A tyrosine projects from a loop of the target, a bacterial DNA transformation protein, and both contacting helices of a 77-residue minibinder reach toward it.

Target sequence: MSVSSDFLQYVIEQLTPIARISSRRMFGGVGLYADEFFFALIDDDTVYFKVDDSNRDDYVARGCKAFRPFADDPTYSMSYFELPADVLEDVDLLRPWARKSFAVAASAAAAKQRRAAKKPATRAKRAKAVAGRKKR

Starting binder: SAKEAIIRNIRYLKTMFKYLIMITEELIEELKEAGGDGEKEKLAIKQFLARLDEILGLMAKIAKNLIKAIKQYIKEN

The predicted pose of the binder on its target:
Amino acid sequence: MSVSSDFLQYVIEQLTPIARISSRRMFGGVGLYADEFFFALIDDDTVYFKVDDSNRDDYVARGCKAFRPFADDPTYSMSYFELPADVLEDVDLLRPWARKSFAVAASAAAAKQRRAAKKPATRAKRAKAVAGRKKR
Amino acid sequence: SAKEAIIRNIRYLKTMFKYLIMITEELIEELKEAGGDGEKEKLAIKQFLARLDEILGLMAKIAKNLIKAIKQYIKEN
Repeated sequence: MSVSSDFLQYVIEQLTPIARISSRRMFGGVGLYADEFFFALIDDDTVYFKVDDSNRDDYVARGCKAFRPFADDPTYSMSYFELPADVLEDVDLLRPWARKSFAVAASAAAAKQRRAAKKPATRAKRAKAVAGRKKR
Repeated sequence: SAKEAIIRNIRYLKTMFKYLIMITEELIEELKEAGGDGEKEKLAIKQFLARLDEILGLMAKIAKNLIKAIKQYIKEN
């Protein structure tokens, strides 16, 4: 499966007003990065944007389907959904859809780091200050 | 058939291993390009972990279906 250079260039041109866009080949297609976050992919001249529970309904309402890494096997899909063609073609429509996917991609990365770095800080300094006041 | 499902899911696992290798090689290159810059290294690692999580999740699902297909094949033969 391949991505035509004309289609890739067009997608980048539509996204460039919204963010710094770069691309790399991956998954037999092209991966797209906004400010170095991987948020989208292109396969068989179809653009897919990163989705979670926060933006899934936008895509489902449009009848968009999840990306299938194995073309004719619906058993397996990834969390990237077909971008509607009318959204891709209109930068004013594209902007909010793209920004939600940027946030989804950034949130996934932040969640992984927060889990690794998180520890409970249960200092009750306020309670000890109150307890000290009752001395008399 | 059960045999066809075994072969199909083995082929899918091969594909997922290729992608796993690819993202690992990309991380290695990004860490080298960062040249000890801690902020660039953290960003590269964060993005790698997010991509790894999705690939591993899909591989686990494929492996589960492969095991099911093998059990069915043994039951039939």

That tyrosine is Y76. With the target's F70, it meets binder residues such as Y12 on helix 1 and I62 on helix 2. Elsewhere the target offers the hydrophobic M26, F27 and F38, and the charged R24, E36 and K112. Every structure and every shift in binding described here is computed by a model, not measured. Each mutant is made from, and compared with, the best design so far, called the template.

## Mutant 1: position 54

With E to R at position 54, on helix 2, predicted binding is much stronger. The glutamate forms a salt bridge with target K50 and hydrogen bonds with target S79. With arginine the binder shifts, laying this side chain across the target's M26, F27, F38 and M78, while binder M16 also reaches target F27. The new packing appears to outweigh placing a positive charge near target K50 and K112. This mutant becomes the template.

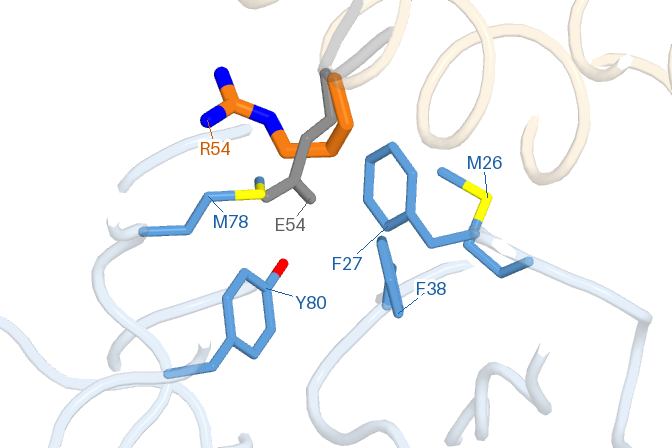
E to R at position 54, with the old binder laid onto the new pose: old side chain gray, new one orange, and target M26, F27, F38, M78 and Y80 blue. Dashes in these pictures mark polar contacts in a single prediction; the discussion ignores those that don't recur across predictions.

## Mutant 2: position 51

Changing R to A at position 51 is predicted to improve binding. The helix 2 arginine touches the target's R24, M26 and Y33 and hydrogen-bonds to its R25 backbone, whereas alanine touches only M26. Relief of repulsion from target R24 may explain the gain, and binder E26 takes over the backbone bond. The alanine is carried forward.

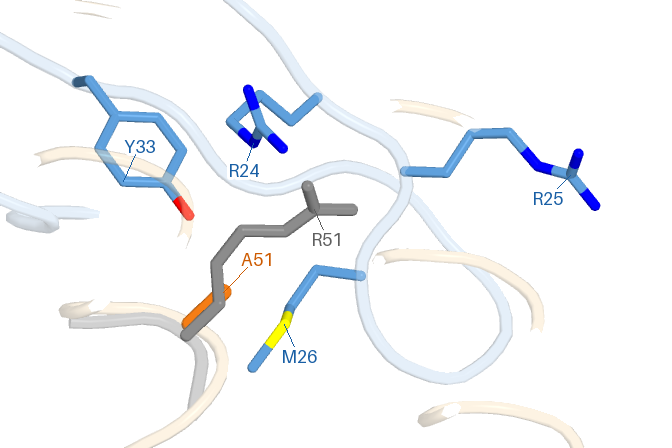
R to A at position 51, beside target R24, R25, M26 and Y33.

## Mutant 3: positions 46 and 62

Together, K to R at position 46 and I to W at position 62 are predicted to be very harmful. In the template, these helix 2 residues rest against target E36 and the target's F70 and Y76 pair, respectively. The mutant cannot be placed reliably, so its contacts are unknown. Tryptophan may be too bulky for the aromatic pair, but neither change is tested alone, and both are dropped.

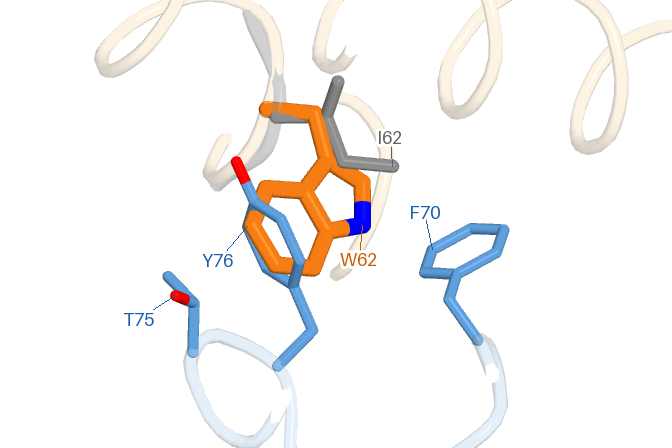
I to W at position 62, with the mutant laid onto the template's pose, near target F70, T75 and Y76.

## Mutant 4: positions 46 and 53

Combining K to H at position 46 with D to Y at position 53 is predicted to destabilize the complex greatly. Histidine keeps the contact with target E36. Further along helix 2, tyrosine only grazes target K112, where aspartate makes a salt bridge. Binder L43 and Q47 also lose their hold on target D35. The cost cannot be assigned to either change, and the template stands.

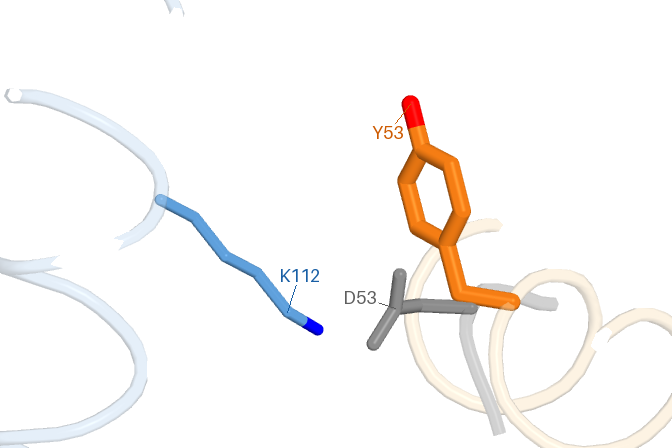
D to Y at position 53, next to target K112.

## Mutant 5: position 62

A change of I to V at position 62 leaves predicted binding about the same. Valine is one carbon smaller but still meets target F70 and Y76, so either branched hydrophobic side chain seems to suit these rings. The template keeps isoleucine.

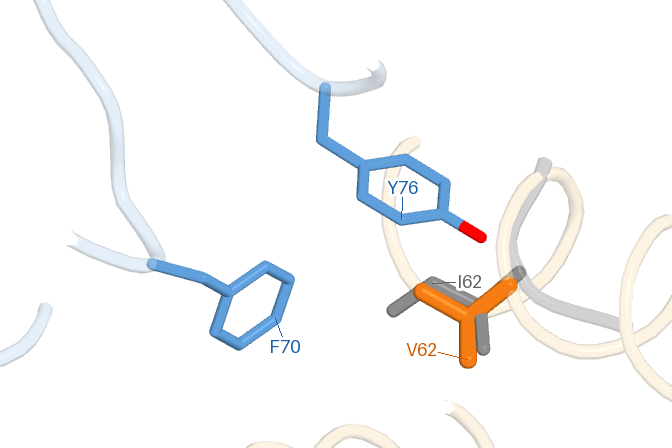
I to V at position 62, with target F70 and Y76.

## Mutant 6: positions 26 and 54

Predicted binding is stronger with E to Q at position 26 and R to I at position 54. On helix 1, glutamine preserves the hydrogen bond to the target's R25 backbone. Isoleucine keeps the arginine's contacts with target M26 and F38, trades target M78 for F27, and removes the positive charge near target K50 and K112. A nonpolar side chain plausibly fits this patch better, though this mutant alone cannot separate the changes. Both enter the template.

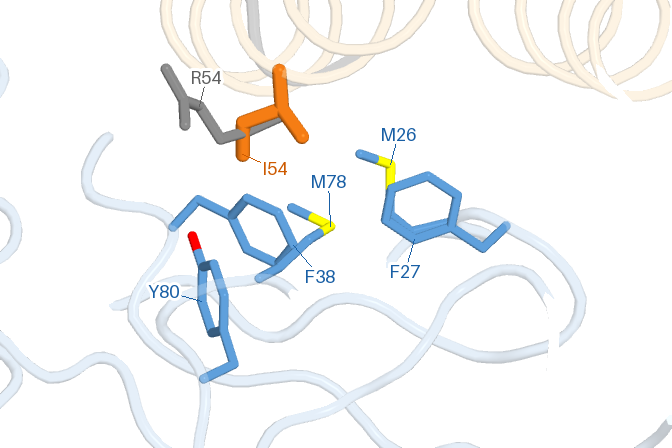
R to I at position 54, among target M26, F27, F38, M78 and Y80.

## Mutant 7: position 46

Swapping K to Y at position 46 is predicted to be harmless, with no real gain. Tyrosine leans on target E36 as lysine does, which suggests that this contact does not need a positive charge. Lysine stays.

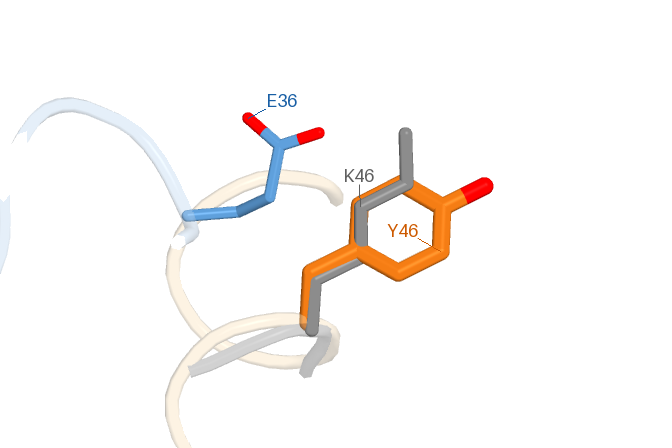
K to Y at position 46, beside target E36.

## Mutant 8: position 26

Reverting Q to E at position 26 makes little difference to predicted binding. Both side chains hydrogen-bond to the target's R25 backbone, and glutamate also touches target R24. Because this undoes half of mutant 6 at no clear cost, it points to binder I54 as the source of that gain. The template retains glutamine.

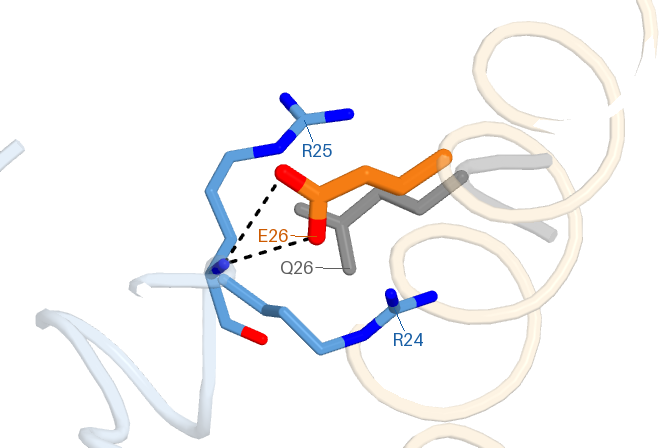
Q to E at position 26, with target R24 and R25.

## Mutant 9: position 47

Changing Q to G at position 47 is predicted to impair binding severely. From helix 2, glutamine hydrogen-bonds to the target's S22 and D35 backbone and lies against its Y33 and E36. Glycine replaces all this with a backbone hydrogen bond to target R24, and helix 1 contacts rearrange. Losing a polar anchor is the likely cause, perhaps compounded by glycine's tendency to loosen helices. The change is discarded.

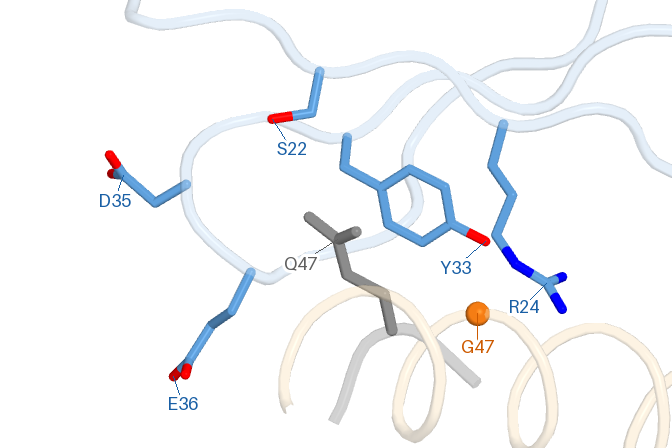
Q to G at position 47, among target S22, R24, Y33, D35 and E36.

## Mutant 10: positions 12 and 30

With Y to A at position 12 and E to D at position 30, both on helix 1, predicted binding is weaker. The tyrosine spans target F70, D73 and Y76 and hydrogen-bonds to D73, while alanine reaches only F70. Aspartate preserves the salt bridge to target R24, so the missing ring is the likelier cause, although it is not isolated. Neither change is kept.

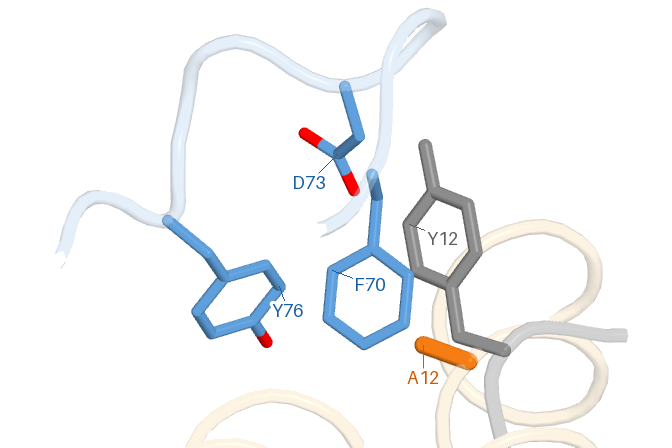
Y to A at position 12, facing target F70, D73 and Y76.

## Mutant 11: positions 26 and 53

Pairing Q to E at position 26 with D to S at position 53 is predicted to be neutral. Glutamate again holds the target's R25 backbone, and serine replaces the salt bridge to target K112 with a hydrogen bond. That bridge therefore seems dispensable, and its loss alone is unlikely to explain mutant 4. The template is unchanged.

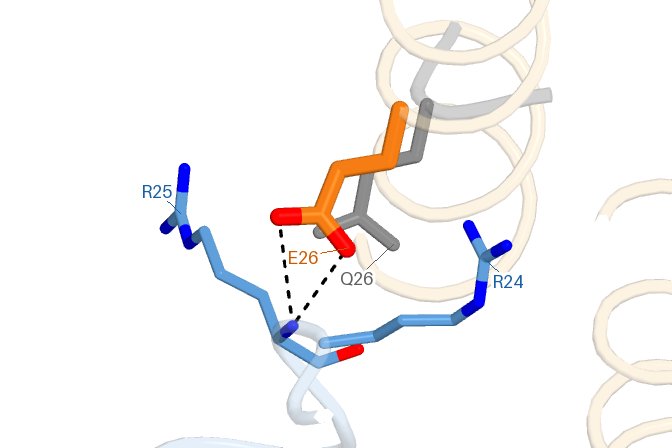
Q to E at position 26, alongside target R24 and R25.

## Mutant 12: position 30

Predicted binding holds steady after E to R at position 30. A salt bridge with target R24 gives way to contact between two positive side chains, which would ordinarily be unfavorable. The contacts do not explain the tolerance, but it suggests the bridge contributes little. Glutamate remains.

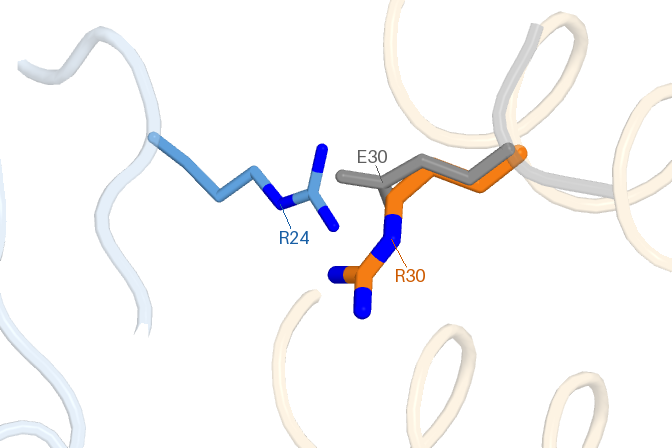
E to R at position 30, next to target R24.

## Mutant 13: positions 22 and 51

The combination of M to V at position 22 and A to I at position 51 is predicted to be harmful. On helix 1, methionine lies over target R25 and M26, whereas valine scarcely reaches R25. Isoleucine touches target M26 as alanine does, but binder I54 and I55 lose contact with that residue. Poorer packing around it may be the cause, arising from either change. Both are set aside.

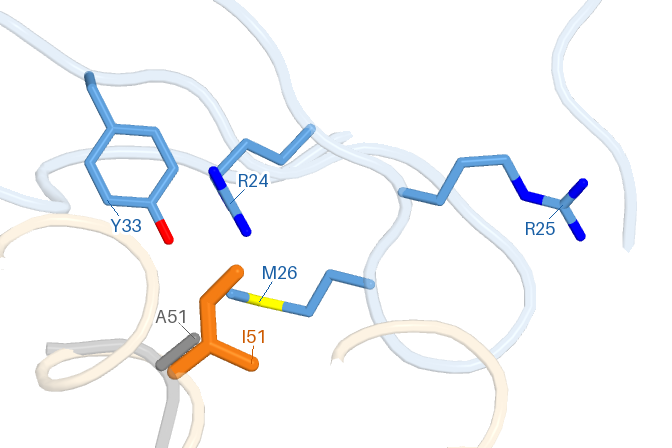
A to I at position 51, near target R24, R25, M26 and Y33.

## Mutant 14: position 61

Changing K to R at position 61, on helix 2, has no clear effect on predicted binding. Arginine keeps the contact with target Y76 and the hydrogen bond to the target's T75 backbone, and adds one to its S77 backbone. An extra surface hydrogen bond may gain little because water competes for the same groups. The template keeps lysine.

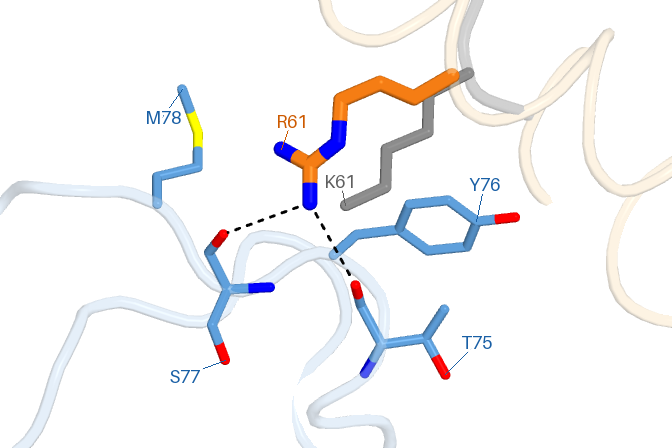
K to R at position 61, with target T75, Y76, S77 and M78.

## Mutant 15: positions 12 and 51

Predicted binding is much weaker with Y to L at position 12 and A to K at position 51. Leucine still meets target F70 and Y76 but loses the hydrogen bond to target D73. Lysine touches target M26 and Y33 and restores a positive charge where arginine earlier sits close to target R24. Several helix 1 contacts also disappear. Either change could contribute, and neither is adopted.

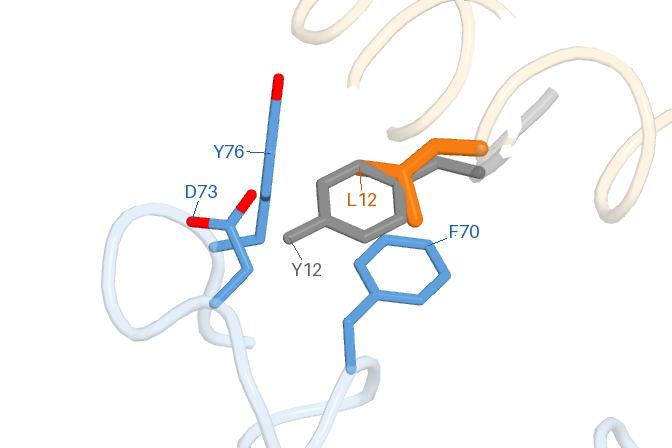
Y to L at position 12, beside target F70, D73 and Y76.

## Mutant 16: position 58

A change of L to H at position 58 is predicted to destabilize the complex sharply. This helix 2 leucine nestles among target F27, P69 and Y76. Histidine hydrogen-bonds to target Y76 and touches M78, but leaves F27 and P69, while binder N9 and Y12 lose their contacts with Y76. A polar ring probably disrupts this hydrophobic junction, and leucine stays.

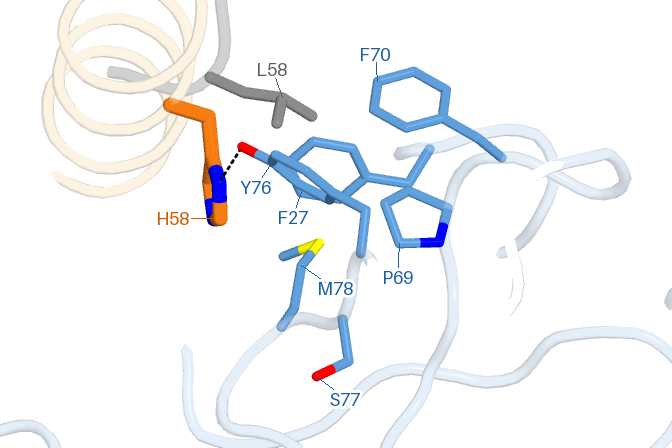
L to H at position 58, among target F27, P69, F70, Y76, S77 and M78.

The best design overall is mutant 6, with predicted binding much stronger than that of the starting binder. It carries E to Q at position 26, R to A at position 51 and E to I at position 54.

Final binder: SAKEAIIRNIRYLKTMFKYLIMITEQLIEELKEAGGDGEKEKLAIKQFLAALDIILGLMAKIAKNLIKAIKQYIKEN

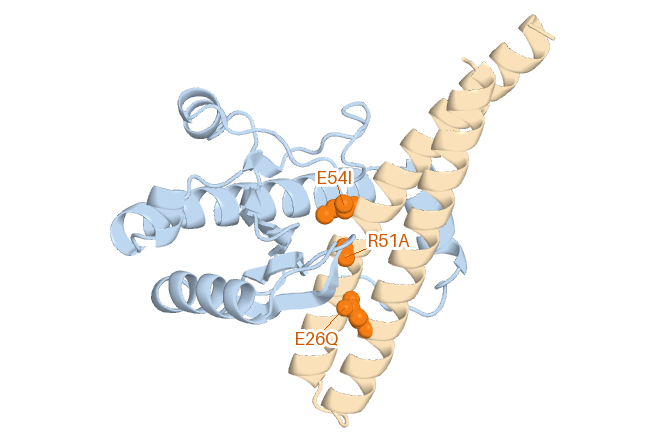
The final complex, with the target pale blue, the binder pale orange and the side chains that differ from the start as orange spheres.

Against this target, the predictions favor a hydrophobic center on helix 2: isoleucine at position 54 for target M26, F27 and F38, leucine at 58 for target F27, P69 and Y76, and isoleucine or valine at 62 for target F70 and Y76. At position 51 they favor small, uncharged alanine. Around this center they favor side chains that both pack and hydrogen-bond, namely glutamine at 47 and, on the evidence of paired changes only, tyrosine at 12.

Binder positions 26, 30, 46, 53 and 61 each accept at least one alternative with no predicted gain, so individual charge pairs there appear to matter less. The predictions argue against charge at 54, a long positive side chain at 51, glycine at 47 and histidine at 58. Tryptophan at 62, tyrosine at 53, valine at 22 and isoleucine at 51 also deserve caution, though each is seen only alongside another change.